Scientist: How does the starting nanobody sit on its target, an SMI1/KNR4 family protein from Bacillota?

Target: MTIVELEKELNKIGVPKELYSLMIGGFPNEKLCIVKEESWQVYYSERGHKSGLNVFDTEADACEFFLRKMKRYSTI

Starting nanobody: QLQLVESGGGLVQAGGSMRLSCAASRNIRLSDVGWHRQAPGKQRELVAKIVYDRTYYADSVKGRFTISRDNTKNTVYLQMNSLKVEDTAVYYCAALVLRNQEEYWGQGTQVTVSS

Backbone model:
Amino acid sequence: MTIVELEKELNKIGVPKELYSLMIGGFPNEKLCIVKEESWQVYYSERGHKSGLNVFDTEADACEFFLRKMKRYSTI
Amino acid sequence: QLQLVESGGGLVQAGGSMRLSCAASRNIRLSDVGWHRQAPGKQRELVAKIVYDRTYYADSVKGRFTISRDNTKNTVYLQMNSLKVEDTAVYYCAALVLRNQEEYWGQGTQVTVSS
């Protein structure tokens, strides 16, 4: 799974865009984030802090993990 | 820890209306908050949920039930209209919190619809 495929799937299952940030990084408020730095990182960001950091070697593993967490917020 | 407290349940005649409230101890603006119900001898089922500004309804309640949220009070409501005897169940509020991916449940409130 790629980032492009992840974004399409999140839209398809009706996860509100306000809950997540794809490939922007930094400290967006109250969002689950995925970004590529040295490695693929998934973390929650709020009030200028990152929490729950998970690190992945591949895009596929990071995207799969991210989708697994966000499927729970599907509205369809 | 998030605490959820349901209120508003009780006895109502068929065709009547009732509003359930779920008060949260913390901000739930981005949480997935849902109402579930369990009738005697049946499995618990999702009735309605709200995630940010999007809603979902089970087919059995569409057009009769409305979920809403007041973020200033950290409260989610379930307005139930045109109630039927088959709506009789224990109603549970549940929240899935984005920050920690944890699911929290209230203790439930009984709704009894008499004919």
């Amino acid at each position: 799974m790629t980032i492009v495929e992840l974004e399409k799937e999140l839209n398809k299952i009706g996860v509100p865009k306000e809950l997540y940030s794809l490939m922007i990084g930094g400290f967006p408020n109250e969002k689950l984030c995925i970004v590529k730095e040295e490695s693929w990182q998934v973390y929650y960001s709020e009030r200028g802090h990152k929490s729950g950091l998970n690190v992945f070697d591949t895009e596929a593993d990071a995207c799969e993990f991210f989708l697994r967490k966000m499927k729970r917020y599907s509205t369809i | 820890q998030l605490q959820l407290v349901e209120s508003g349940g009780g006895l109502v005649q068929a065709g009547g209306s009732m509003r359930l409230s779920c008060a949260a101890s913390r901000n739930i603006r981005l949480s997935d908050v849902g109402w579930h119900r369990q009738a005697p001898g049946k499995q618990r089922e999702l009735v309605a949920k709200i995630v940010y500004d999007r809603t979902y309804y089970a087919d059995s309640v569409k057009g009769r039930f409305t979920i809403s949220r007041d973020n200033t009070k950290n409260t989610v409501y379930l307005q139930m209209n045109s109630l039927k005897v088959e709506d009789t169940a224990v109603y549970y509020c549940a929240a899935l919190v984005l920050r920690n991916q944890e699911e929290y449940w209230g203790q439930g409130t009984q709704v009894t619809v008499s004919s």

Colleague: All structures and outcomes here are computed predictions, with no binding measured. Numbering is sequential along each chain, not by an antibody scheme. The binder's CDR2 lies over target P16 and T75, while CDR3 reaches target Y44, E46 and the helix carrying R72 and Y73. CDR1 touches target E30 and Y73.

Scientist: Call the running best the template. The first trial is K49A, where the binder's lysine hydrogen-bonds to the backbone of target S74. Which way does binding move?

Colleague: Predicted binding deteriorates sharply, and no reliable pose emerges. Alanine cannot supply that side-chain hydrogen bond, which may explain the loss.

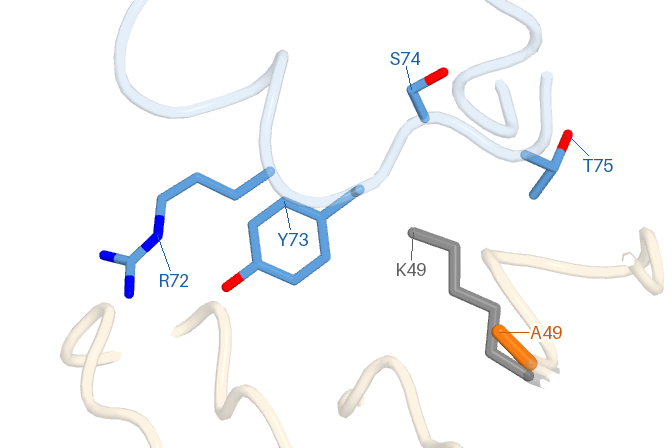
K49A on the template's pose, with the old side chain gray, the new one orange and target R72, Y73, S74 and T75 blue. Dashes in these pictures mark polar contacts in a single prediction; only those that persist from model to model count as bonds in the text.

Scientist: In CDR3, R99 rests on target Y44 and forms a salt bridge with target E46. Does R99N gain affinity?

Colleague: No, predicted affinity falls steeply, with no dependable pose. Asparagine is short and neutral, so it probably gives up both the reach and the charge pairing.

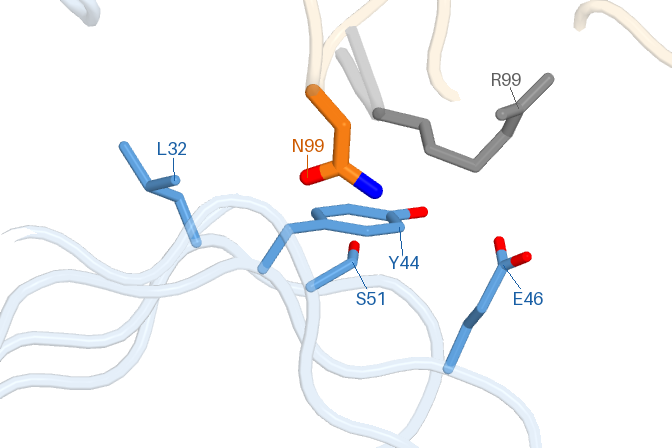
R99N on the template's pose, near target Y44 and E46.

Scientist: What does R99P, replacing the same arginine, do to complex formation?

Colleague: It is predicted to be strongly disfavoured. The binder shifts, putting proline against target L32, G52 and F65, while binder K49 loses target S74 and binder V51 loses target P16. The long, positive side chain seems to help hold the original arrangement.

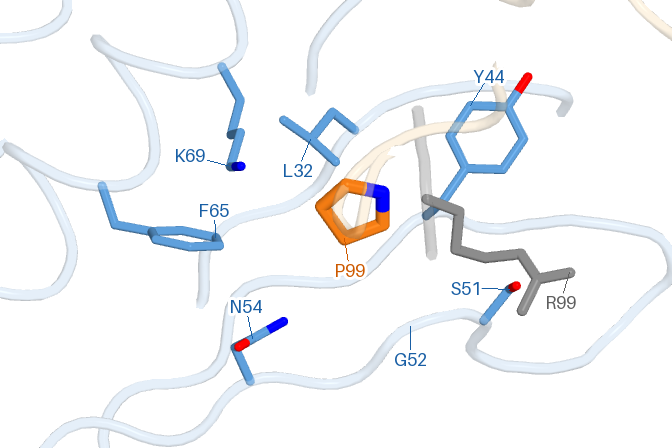
R99P with the old binder laid onto the new pose, near target L32, G52, F65 and K69.

Scientist: In CDR2, V51 sits among target P16, Y73 and T75, and Y52 touches target P16 and E18. How does binding change with V51S and Y52H together?

Colleague: Modelled binding becomes far weaker, and the pose is uncertain. Both edits remove nonpolar surface beside the target's proline, a plausible cause, though their effects cannot be separated.

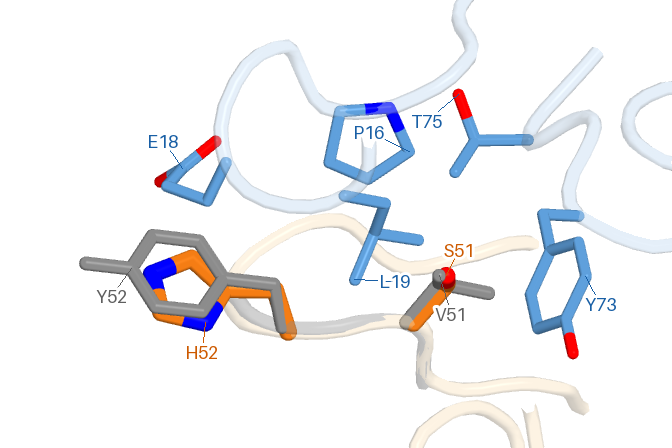
V51S and Y52H beside target P16, E18, Y73 and T75.

Scientist: Does replacing that valine alone, with V51Y, raise affinity?

Colleague: No, computed affinity drops greatly, and the binder has no convincing placement. Tyrosine is probably too large for the space valine fills.

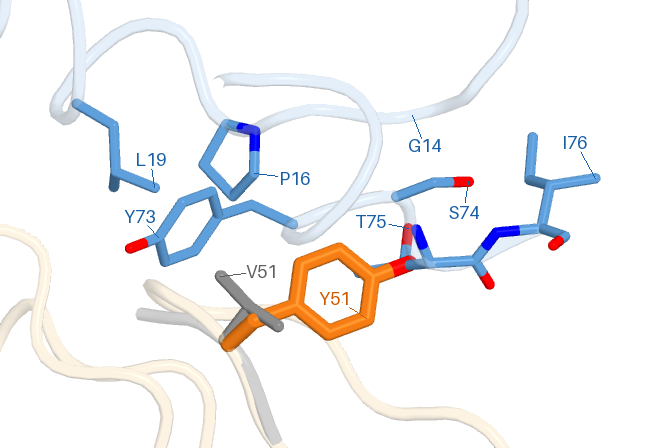
V51Y on the template's pose, among target P16, L19, Y73 and T75.

Scientist: The next trial pairs V51L with R29N, whose CDR1 arginine only grazes target E30. How does the complex fare?

Colleague: Its formation is predicted to be much less favourable. N29 makes no lasting contact, and L51 keeps target P16 and Y73 but trades T75 for L19. Valine's compact shape may fit better, but the lost arginine could also matter.

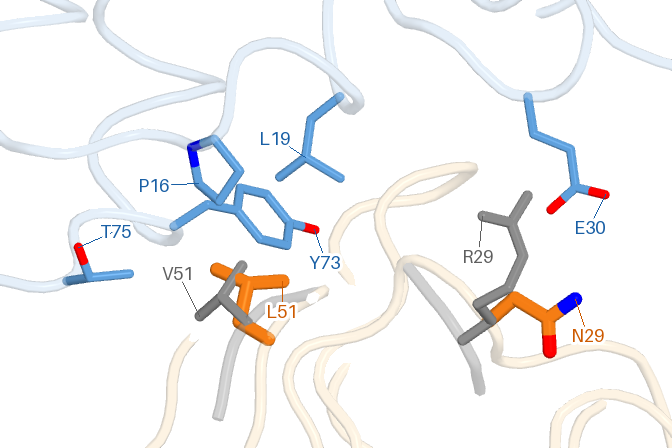
V51L and R29N with target P16, L19, E30 and Y73.

Scientist: Binder Y56 in CDR2 leans on target T75, and the backbone of V97 in CDR3 hydrogen-bonds to target Y73. Which way do Y56G and V97T take binding?

Colleague: Predicted binding improves, and both edits enter the template. G56 hardly reaches T75, while T97 keeps the backbone bond. Binder Q101 gains a hydrogen bond to target K69, although binder L98 loses its contact with target M70 and its backbone bond to Y73. These mixed changes don't explain the gain, and neither edit can take sole credit.

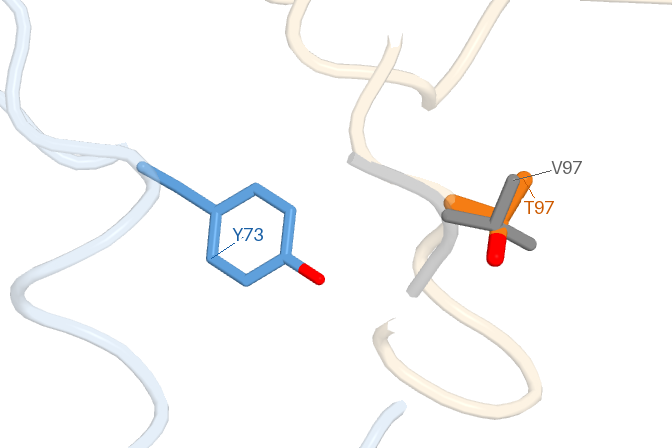
V97T beside target Y73.

Scientist: Y52E replaces the tyrosine lying against target P16 and E18. Is that a gain in affinity?

Colleague: No, a large loss is predicted. Glutamate still touches both, along with target L19, but it brings a negative charge close to E18. Repulsion and the missing aromatic ring are likely reasons.

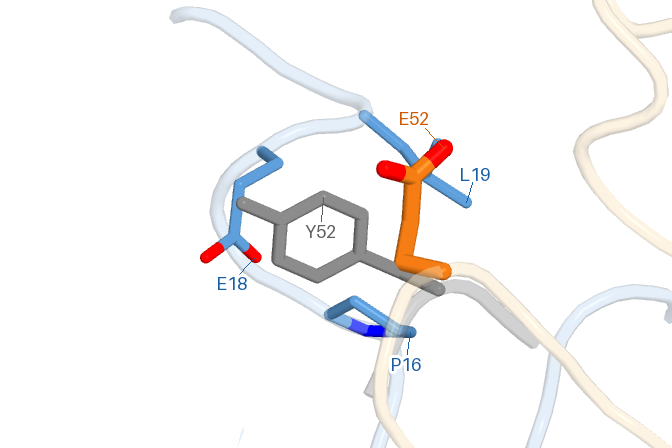
Y52E beside target P16, E18 and L19.

Scientist: L96 in CDR3 lies against target R72 and Y73. What is expected of complex formation with L96F?

Colleague: It is predicted to be heavily disfavoured. Phenylalanine touches the same pair, but binder Q101 loses its hydrogen bonds to target K69 and R72. Although other bonds appear, the rigid ring may disturb the fit along this helix.

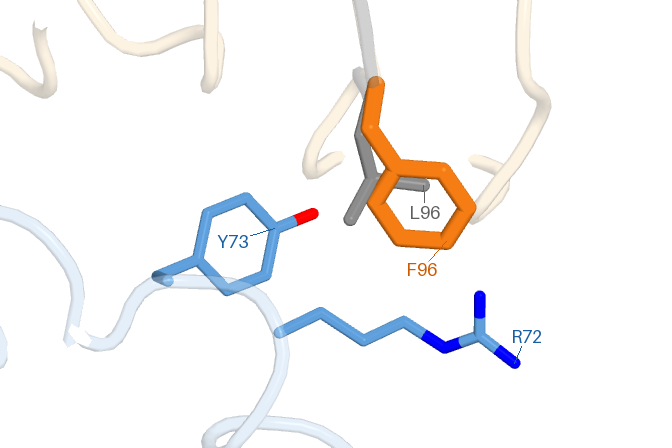
L96F against target R72 and Y73.

Scientist: R99K changes the arginine that contacts target Y44 and pairs with E46. How does binding respond?

Colleague: Modelled binding improves, so K99 joins the template. Lysine preserves the packing and the salt bridge, consistent with a need for a long, positive side chain. The contacts don't show why it beats arginine.

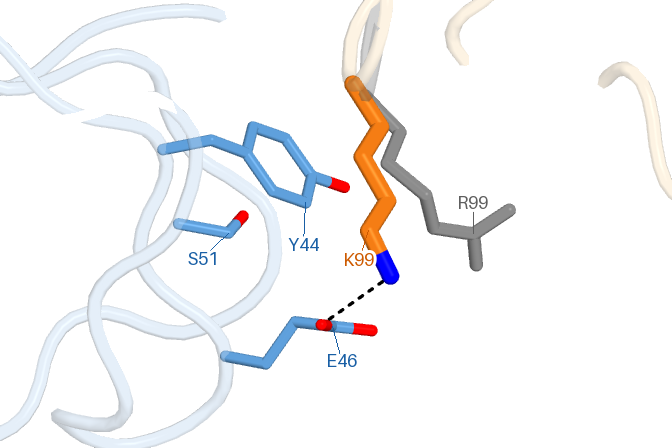
R99K near target Y44, E46 and S51.

Scientist: Does L96W, at the leucine touching target R72 and Y73, increase affinity?

Colleague: No, expected affinity is far lower. Tryptophan keeps both neighbours, but contacts rearrange elsewhere, with binder K49 and V51 losing target S74 and P16 respectively. Together with phenylalanine, this suggests too little room for an aromatic ring.

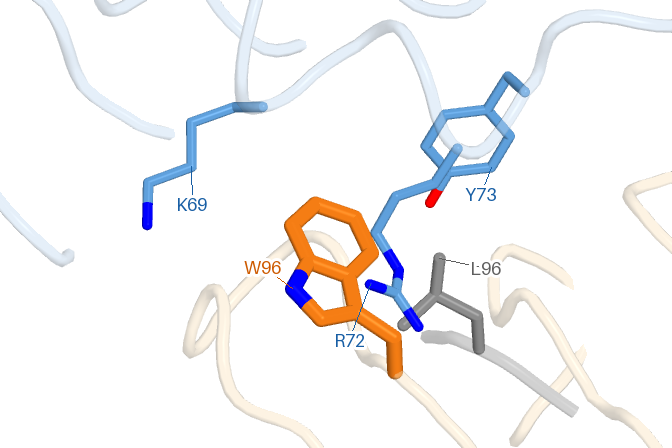
L96W beside target K69, R72 and Y73.

Scientist: K99N replaces the lysine now on target Y44 and E46. What happens to complex formation?

Colleague: It is predicted to suffer badly, with no trustworthy pose. Asparagine loses to both arginine and lysine here, which supports a role for the salt bridge.

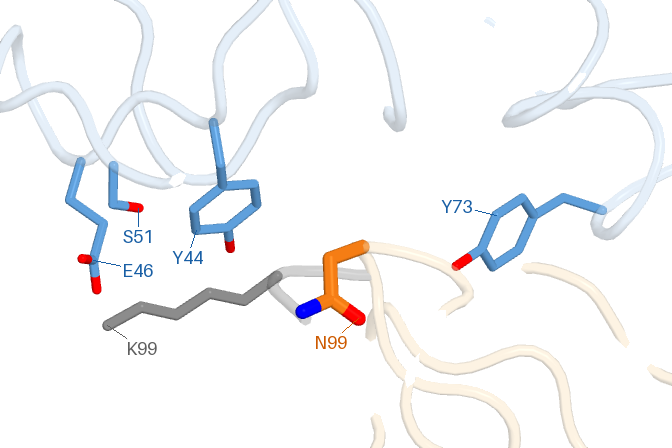
K99N on the template's pose, near target Y44 and E46.

Scientist: Binder K49 bonds to the backbone of target S74, and L98 in CDR3 nestles among target L19, Y44 and Y73. Where does binding go with K49L plus L98V?

Colleague: Computed binding deteriorates greatly, and no clear pose remains. Leucine cannot make lysine's hydrogen bond, and valine may fall short of the hydrophobic patch. Either or both could be responsible.

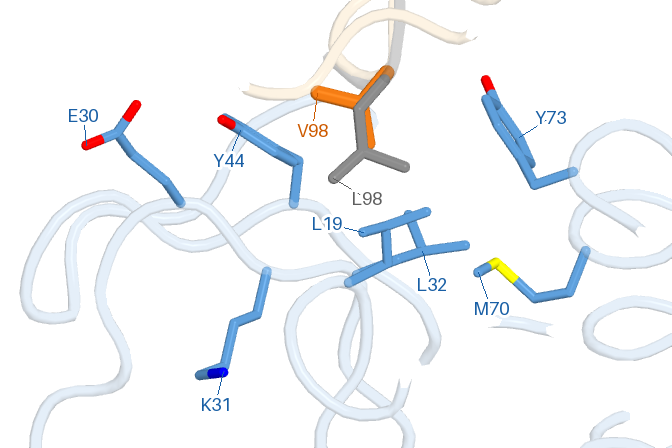
L98V on the template's pose, among target L19, Y44 and Y73.

Scientist: D32 in CDR1 touches target Y73. Is D32A an affinity gain?

Colleague: Yes, predicted affinity improves, and the template takes A32. Alanine still touches Y73, while binder K49 adds a hydrogen bond to the backbone of target R72 and a contact with T75. Binder R54 leaves T75 and bonds to the backbone of target G14. A methyl group probably suits the aromatic neighbour better than a carboxylate, which is costly to shield from water.

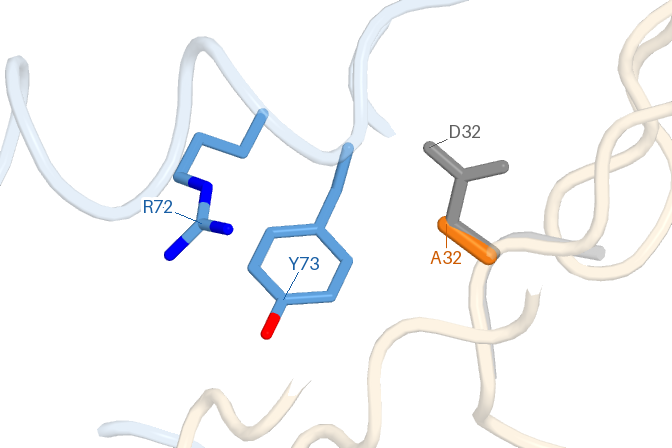
D32A beside target R72 and Y73.

Scientist: Binder Y52 now covers target P16, E18 and L19, and binder L98 meets target L19, Y44 and Y73. How do Y52R and L98G affect complex formation?

Colleague: It is predicted to be far less favourable. R52 touches only P16, and G98 makes just a backbone hydrogen bond to Y73. Lost packing at either site is a likely cause, and the arginine forms no compensating salt bridge with E18.

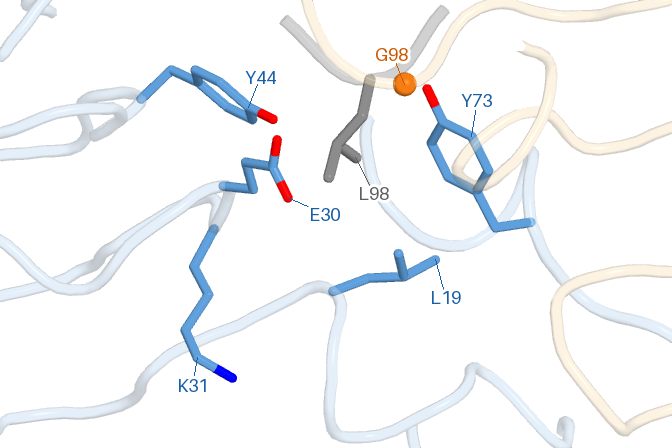
L98G near target L19, Y44 and Y73.

Scientist: Binder A32 and L96 both touch target Y73, and L96 also meets target R72. In which direction do A32L and L96M move binding?

Colleague: Predicted binding deteriorates. Both new residues keep those contacts, but binder K49 loses its bond to the R72 backbone. Extra bulk at 32 or methionine's flexibility may be responsible, and this trial cannot tell which.

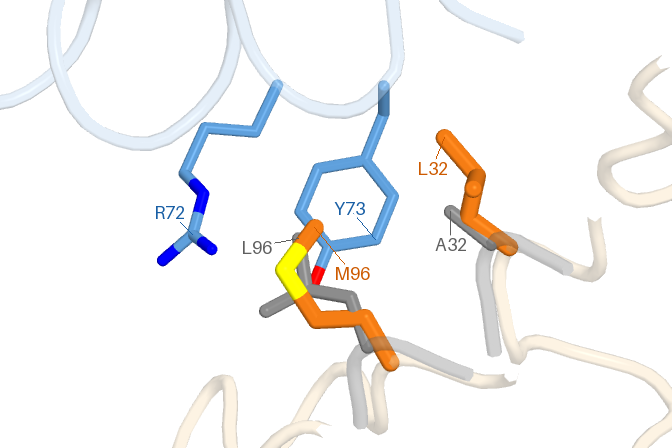
A32L and L96M against target R72 and Y73.

Scientist: A32F changes that alanine on target Y73, and K99R the lysine on target Y44 and E46. Does the pair gain affinity?

Colleague: No, modelled affinity falls. F32 touches Y73 and R99 keeps the salt bridge, but binder K49 loses both bonds to the target backbone, and binder V51 loses Y73. The ring may crowd that region, although undoing the favourable lysine edit could also account for the loss.

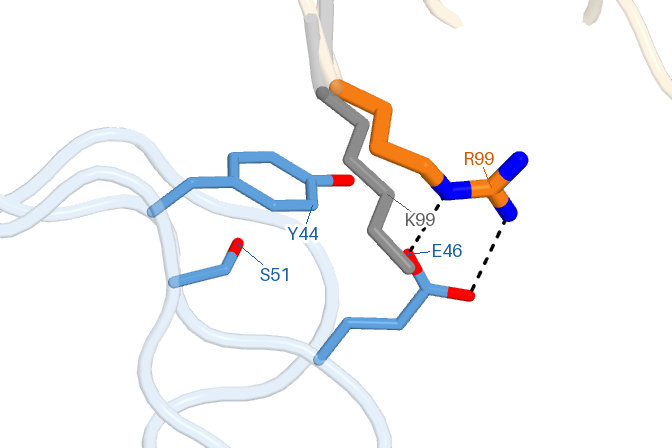
K99R near target Y44, E46 and S51.

Scientist: Which design is best overall?

Colleague: The template carrying D32A, Y56G, V97T and R99K. It is predicted to bind far better than the start, and its interface is modelled with confidence.

Final sequence: QLQLVESGGGLVQAGGSMRLSCAASRNIRLSAVGWHRQAPGKQRELVAKIVYDRTGYADSVKGRFTISRDNTKNTVYLQMNSLKVEDTAVYYCAALTLKNQEEYWGQGTQVTVSS

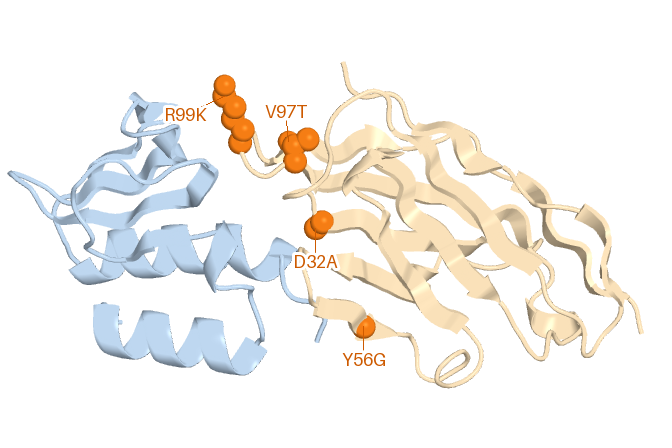
The final complex, with the target pale blue, the binder pale orange and the side chains that differ from the start as orange spheres.

Scientist: What does this target want from a binder?

Colleague: The predictions favour compact, nonpolar side chains around target Y73: alanine at binder position 32, valine at 51, and leucines at 96 and 98, though 98 changes only in paired edits. They favour tyrosine at 52 over target P16, E18 and L19. Two binder lysines appear to secure the arrangement, K49 by bonding to the backbone of target R72 and S74, and K99 by lying on target Y44 and pairing with E46. Binder G56 and T97 are supported only as a pair.

The predictions argue against aromatic rings at 51 or 96, glutamate at 52, removing lysine 49, and losing the long, positive side chain at 99. Larger residues at 32 also look unpromising, though that evidence comes only from combined edits.